Client: Which surface of the target does the binder cover?

Consultant: The target is peroxynitrite isomerase from Mycobacteriales. The binder, a nanobody, covers a patch of strands rich in hydrophobic side chains, along with neighbouring loops that carry several charges. Every structure and outcome here is computed, and none has been checked by experiment.

Client: Here is the target sequence: MSEEKTPHGVLGPLAGFAGRWAGGGEGHYPTIDDFAYEEEIDFSWDGRPFLTYLSRTWAPGRARPMHTETGFLRAVGGGEAELLVTQPTGFTEIHRGPAESGGPGDAVFAPEQLHIAGSPDAKPVHGVRRRFTVDGDTLTYELWMAHADTPMTHHLSAALHRRG

And the starting nanobody: DVQLVESGGGLVQPGGSLRLSCAASGFTFSTADMGWFRQAPGKEREFIGAIDGDGGSTYYEVSEKGRFTISRDNSKNTLYLQMNSLRPEDTAVYYCAASLLPFFLIVFEYWGQGTLVTVSS

Predicted starting complex, target first:
Amino acid sequence: MSEEKTPHGVLGPLAGFAGRWAGGGEGHYPTIDDFAYEEEIDFSWDGRPFLTYLSRTWAPGRARPMHTETGFLRAVGGGEAELLVTQPTGFTEIHRGPAESGGPGDAVFAPEQLHIAGSPDAKPVHGVRRRFTVDGDTLTYELWMAHADTPMTHHLSAALHRRG
Amino acid sequence: DVQLVESGGGLVQPGGSLRLSCAASGFTFSTADMGWFRQAPGKEREFIGAIDGDGGSTYYEVSEKGRFTISRDNSKNTLYLQMNSLRPEDTAVYYCAASLLPFFLIVFEYWGQGTLVTVSS
Repeated sequence: MSEEKTPHGVLGPLAGFAGRWAGGGEGHYPTIDDFAYEEEIDFSWDGRPFLTYLSRTWAPGRARPMHTETGFLRAVGGGEAELLVTQPTGFTEIHRGPAESGGPGDAVFAPEQLHIAGSPDAKPVHGVRRRFTVDGDTLTYELWMAHADTPMTHHLSAALHRRG
Repeated sequence: DVQLVESGGGLVQPGGSLRLSCAASGFTFSTADMGWFRQAPGKEREFIGAIDGDGGSTYYEVSEKGRFTISRDNSKNTLYLQMNSLRPEDTAVYYCAASLLPFFLIVFEYWGQGTLVTVSS
């Protein structure tokens, strides 16, 4: 009972993601010039078996906003998790796979994409793959994308540090 | 083939106004985020602003706020830049850009050839 009300008791291997994170990332893709960005990620927890996910990015120096996305990272039992993300560019993503923890404050989530669903005006995306790693106070992620004629290709990487 | 063709550049006096157009083809225009950039001689390319596919959201570089207005007409596949109160430092080649990328990071895939704007007395 009381242990189930702790982050580890409720979220299992996802507990390490909880918190506020800030840092920066880099992007590349065969069709664009390389770029850099700053990012804040909030994985909020209210005691239930999921985290609310919000990401916001800016150009370096916080010069202007660039992207936002939001959703849920949820525990689904059996050492698995799902990430549900909604994109302002008109589509949603569902990712599912194993979530592992090597200790308190550590986590690895490297799901497969289950579904992408777009509105009629959605940006044309064919696939997204994501990998998240927490090592103590450092959150890193990688993102791959299949878009237009480009097959699943690495697009974004970032490193963020815990802020609260 | 994606093509972006800017027009409307030319010589204008300080304090004047100019409207640039960008004709787009080769993609579904309404699905693309569009942007304007400029490059003055000897300088790096500078972001001016962007507008989303339905025209409901615009973002401007802070320094250009209030003088420049970005708009689009999806029925004509055309992007516009209205420039007012022009100054000699606005002299540059102006570029239209388009993005079909799903993650809106103000990062553009396609570029026009540019149109020259000269602000001089």

How do they meet?

Consultant: Numbering runs sequentially along each chain, with no antibody scheme. The nanobody's CDR3 loop, from Leu100 to Glu109, makes most of the contacts. Outside it, binder Asp33, Arg45 and Glu61 form salt bridges with target Lys123, Asp33 and Arg64, respectively. Each step is compared with the parent, the best design so far.

Client: What does E109D do?

Consultant: Predicted affinity is far lower. Binder Glu109 rests against target Ile32 and hydrogen-bonds to target His147, while the variant cannot be placed reliably. Aspartate keeps the charge but is a carbon shorter, so reach may matter.

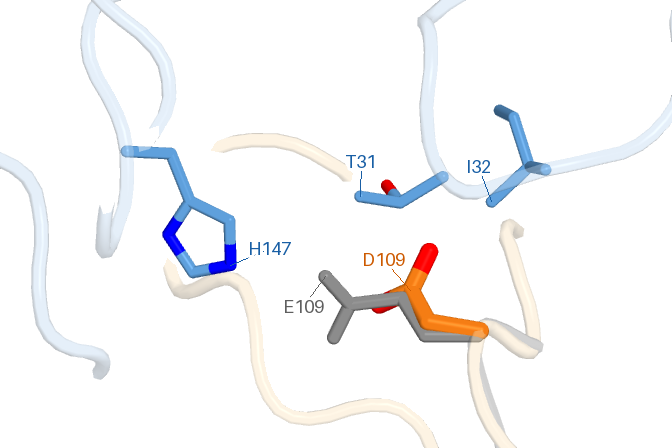
E109D near target Thr31, Ile32 and His147, with the old side chain gray, the new one orange and target residues blue. Only one of the repeated predictions is pictured each time, with dashes for its possible hydrogen bonds; the text goes by what most predictions agree on, which may be fewer bonds.

Client: And F103L, in the middle of CDR3?

Consultant: The modelled interaction gets much weaker. Binder Phe103 nestles among target His67, Gln87, Phe91, Val128, Leu143 and Met145, all on strands. Leucine yields no dependable binding geometry, which suggests that hydrophobicity is insufficient without the large, flat ring.

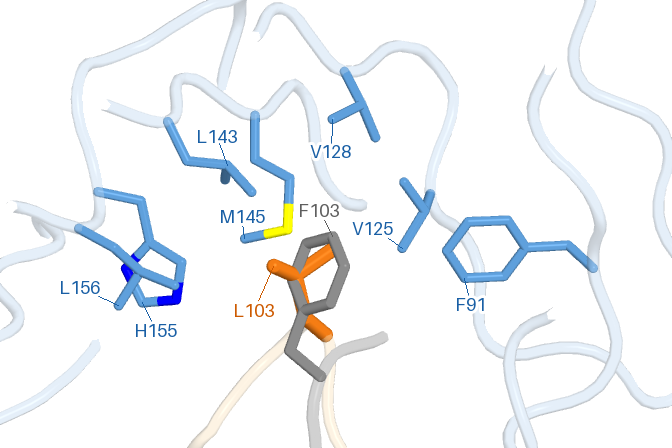
F103L among target Phe91, Val128, Leu143 and Met145.

Client: What about P102E, next door?

Consultant: It is far inferior by the score. Binder Pro102 lies against target Phe91, Val125 and Met145, and its backbone hydrogen-bonds to target Thr89. Glutamate's contacts are uncertain, but a charge probably suits those nonpolar neighbours poorly.

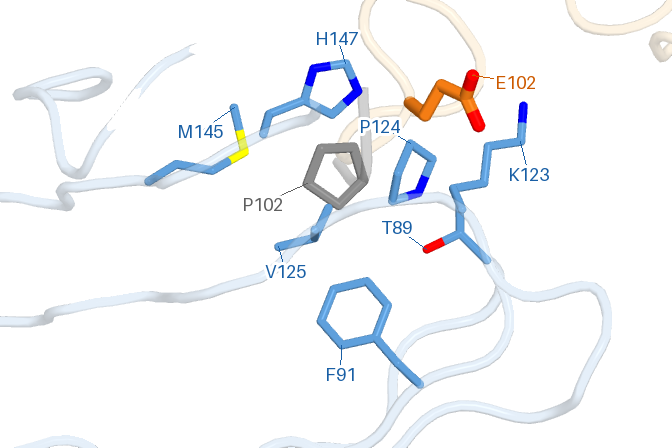
P102E with target Thr89, Phe91, Val125 and Met145.

Client: How do P102S and E109Q fare together?

Consultant: Predicted affinity is much lower, and no trustworthy pose emerges. Serine removes the proline ring, while glutamine removes the charge beside target His147. This step cannot apportion the loss between them.

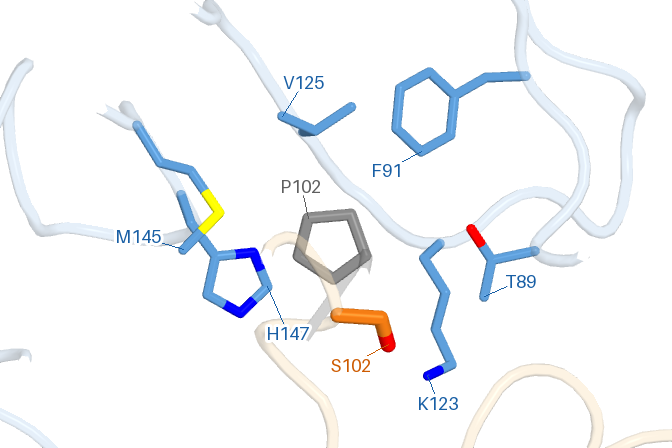
P102S beside target Thr89, Phe91 and Met145.

Client: What happens with F103G?

Consultant: The modelled interaction becomes far weaker. Glycine has no side chain to fill the space between target Phe91, Leu143 and Met145, and it may also loosen the loop. The binder's placement is unresolved.

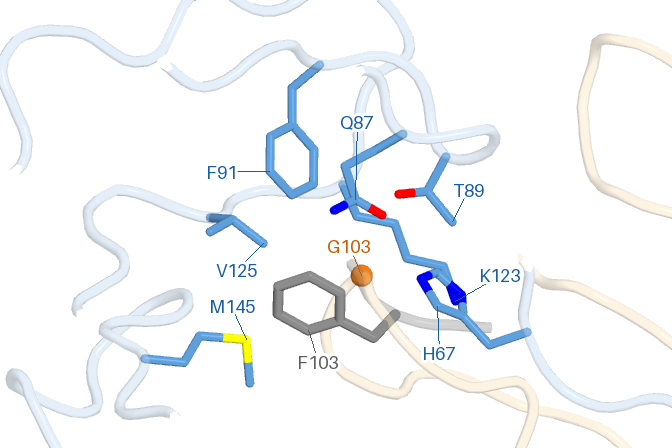
F103G near target His67, Gln87, Phe91 and Met145.

Client: And D33E in CDR1, with F108Y in CDR3?

Consultant: By the score, the pair is greatly inferior. In the parent, binder Asp33 pairs with target Lys123, and binder Phe108 only grazes target Ile32. A longer acid or an added hydroxyl could upset the fit, but there is no reliable structure, and neither substitution is tested alone.

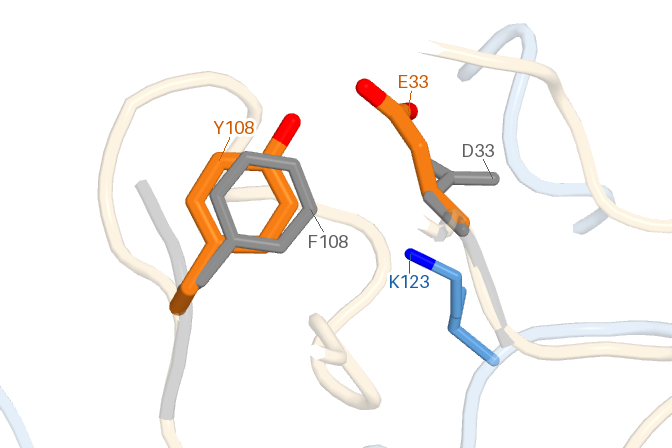
The D33E and F108Y variant, with target Lys123.

Client: How does F103M compare?

Consultant: It gives far lower predicted affinity, with no settled pose. Methionine is hydrophobic but flexible, and presumably cannot reproduce the ring's broad contact with the target strands.

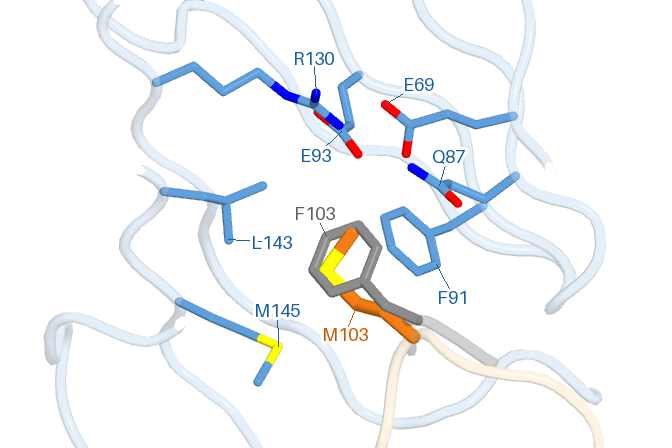
F103M with target Gln87, Phe91, Glu93, Leu143 and Met145.

Client: What does P102N give?

Consultant: A much weaker modelled interaction. Asparagine is uncharged, yet this variant's position is also doubtful, so charge alone seems not to explain the losses here. Proline's nonpolar contact with target Phe91 and Val125, its restraint of the backbone, or both may be needed.

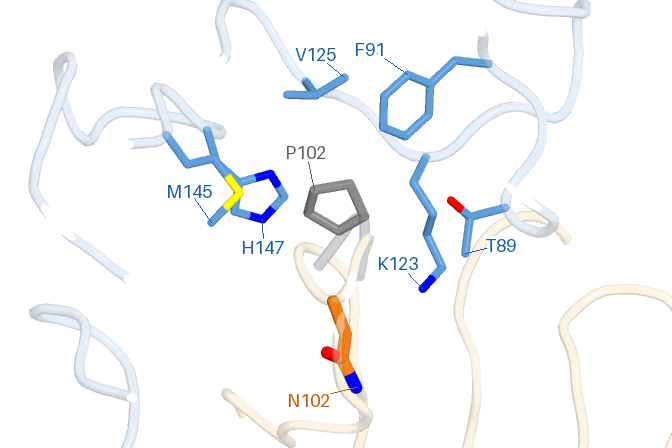
P102N near target Thr89, Phe91 and Val125.

Client: What about F103V with L105D?

Consultant: That variant is far inferior by the score, and its contacts cannot be read with confidence. Binder Leu105, in CDR3, only brushes target Met66, whereas binder Phe103 is well surrounded. Losing the ring could suffice, judging by earlier steps, though the new charge may contribute.

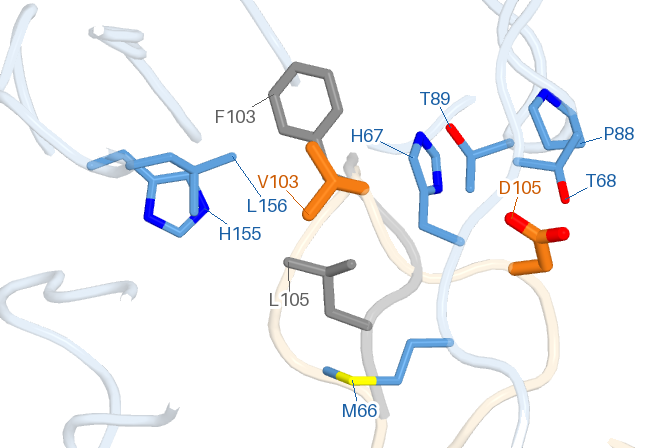
F103V and L105D with target Met66, His67, Thr89 and Leu156.

Client: And L105Q?

Consultant: Predicted affinity is higher, and this becomes the parent. Glutamine skims target Met66 just as leucine does, while binder Phe103 gains a contact with target Glu93. A neutral polar group may be more comfortable at this margin, though its own contacts do not explain the gain.

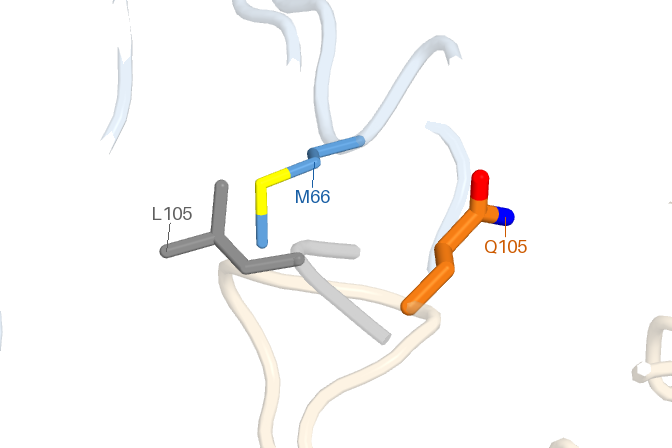
L105Q beside target Met66.

Client: What comes of T28H with P102Y?

Consultant: The modelled interaction is much weaker, with no convincing arrangement. Binder Thr28, in CDR1, has no lasting target contact, while Pro102 in this parent touches target His147 as well as its earlier partners. Crowding by tyrosine is plausible, but the substitutions are not separated.

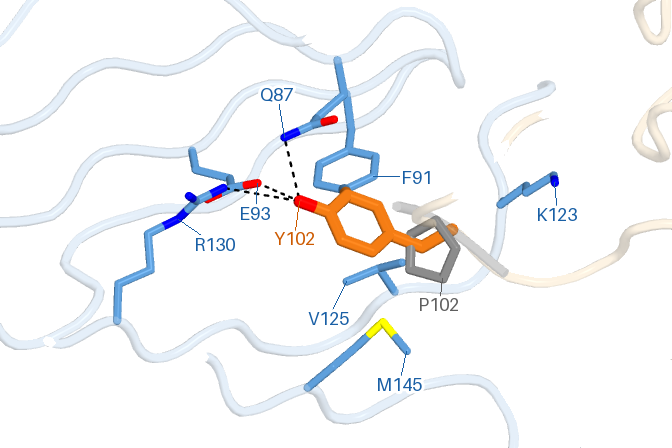
P102Y among target Phe91, Glu93, Val125 and Met145.

Client: How about Q105Y?

Consultant: Predicted affinity is essentially unchanged, so the parent keeps Gln105. Tyrosine trades the light touch on target Met66 for packing against target Thr89, but binder Phe103 loses its contact with target Glu93. The effects may offset each other.

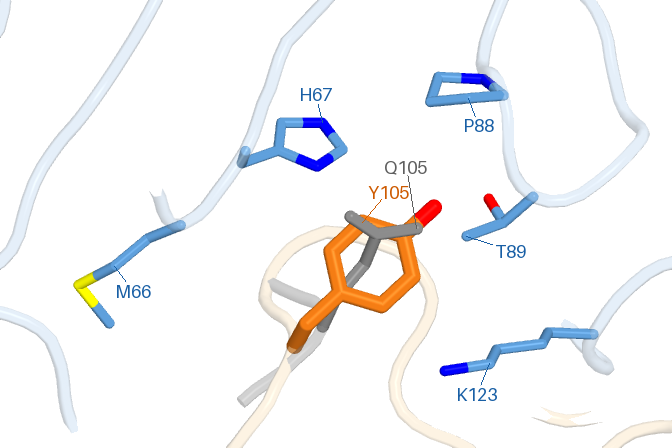
Q105Y with target Met66, Pro88 and Thr89.

Client: What does P102E do in this parent?

Consultant: It is again far inferior by the score. Proline's fit against target Phe91, Val125, Met145 and His147 gives way to an uncertain pose, so binder Gln105 does not appear to make the acid tolerable.

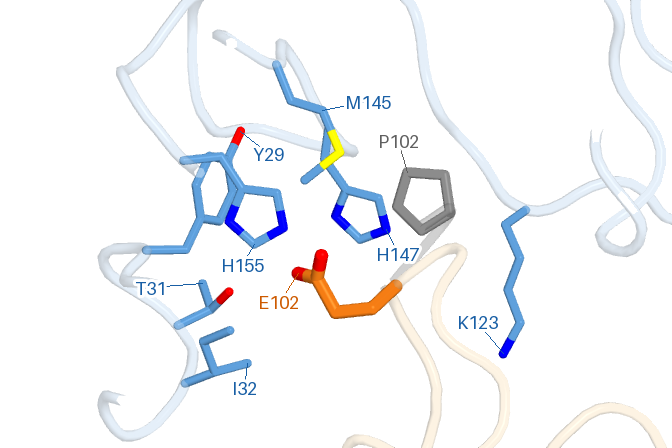
P102E near target Ile32, Lys123, Met145 and His147.

Client: And the opposite charge, P102K?

Consultant: Predicted affinity is much lower here too, and lysine's contacts are undetermined. With acidic, basic and neutral replacements all losing, the likely requirement beside target Phe91 and Met145 is proline's compact, rigid ring.

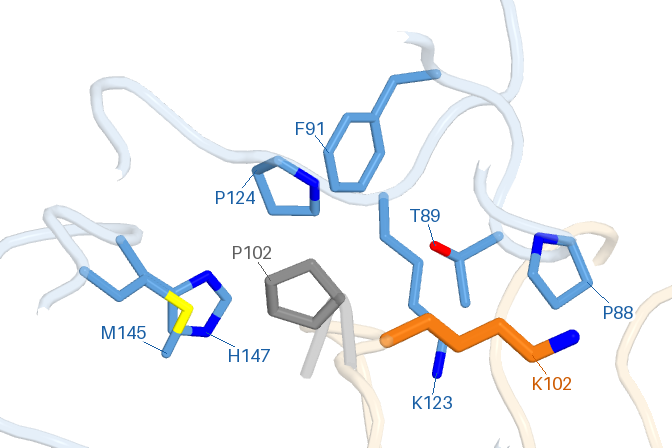
P102K with target Thr89, Phe91, Lys123 and Met145.

Client: What about D54L, in CDR2?

Consultant: The modelled interaction gets stronger, and the substitution is carried forward. Binder Asp54 makes no persistent contact, whereas leucine lightly meets target Pro88 and Asp121. Binder Tyr59 also gains a hydrogen bond to the backbone of target Ala63. Removing a negative charge near target Asp121 may ease repulsion.

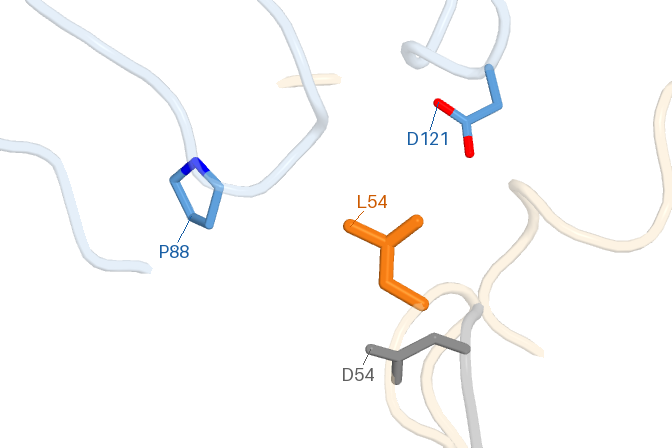
D54L beside target Pro88 and Asp121.

Client: And I106Y with V107M, in CDR3?

Consultant: The pair is superior by the score, and both are kept. Binder Ile106 leans on target Arg64, but Tyr106 finds no steady partner. Binder Met107, like valine, sits against target Ile32 and Phe35. Elsewhere, binder Thr31 gains a backbone hydrogen bond to target Lys123 as binder Leu101 loses one. Binder Glu109 picks up contact with target Thr31, and binder Tyr59 loses its bond to target Ala63. The loops may be settling differently, but neither substitution can take the credit alone.

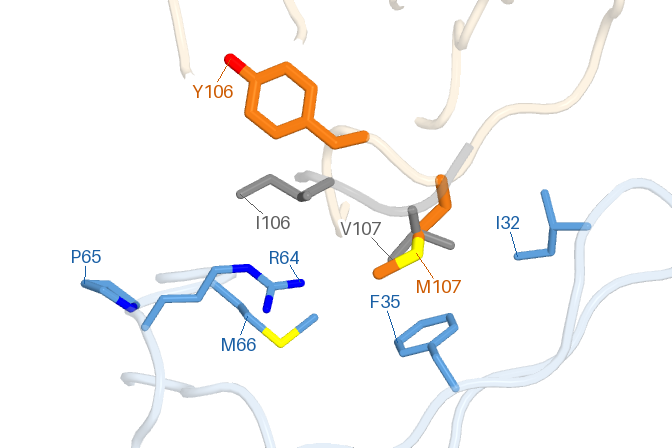
I106Y and V107M with target Ile32, Phe35 and Arg64.

Client: Which design ranks highest overall?

Consultant: The one carrying D54L, L105Q, I106Y and V107M. Its predicted affinity is far higher than the starting design's, with moderate confidence in the modelled interface.

Its sequence is: DVQLVESGGGLVQPGGSLRLSCAASGFTFSTADMGWFRQAPGKEREFIGAIDGLGGSTYYEVSEKGRFTISRDNSKNTLYLQMNSLRPEDTAVYYCAASLLPFFQYMFEYWGQGTLVTVSS

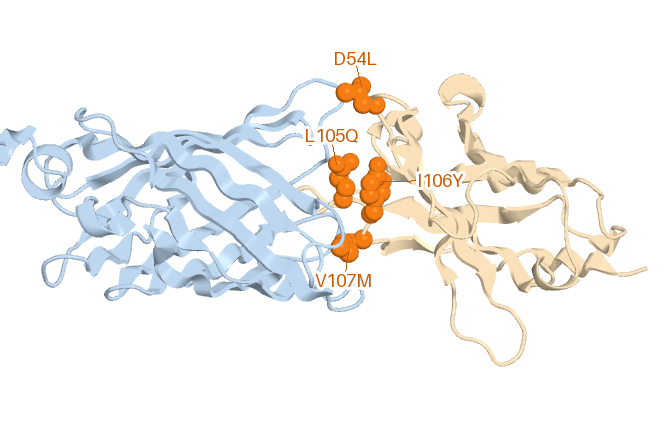
The whole final complex, with the target pale blue, the binder pale orange and side chains that differ from the start as orange spheres.

Client: So what does this target want from a binder?

Consultant: The predictions favor a CDR3 that presents Pro102 and Phe103 to the hydrophobic patch around target Phe91 and Met145. Binder Phe104 extends the aromatic contact toward target Met66 and His67, though it is never varied. Toward the edges, they favor glutamate's reach from binder position 109 to target His147, and retain the salt bridge from binder Asp33 to target Lys123.

The gains come at the periphery: leucine at binder position 54, glutamine or tyrosine at 105, and Tyr106 together with Met107, which keeps a hydrophobic side chain against target Ile32 and Phe35. The predictions argue against replacing binder Pro102, giving up the ring at 103, shortening the acid at 109, or leaving aspartate at 54 near the target's own Asp121.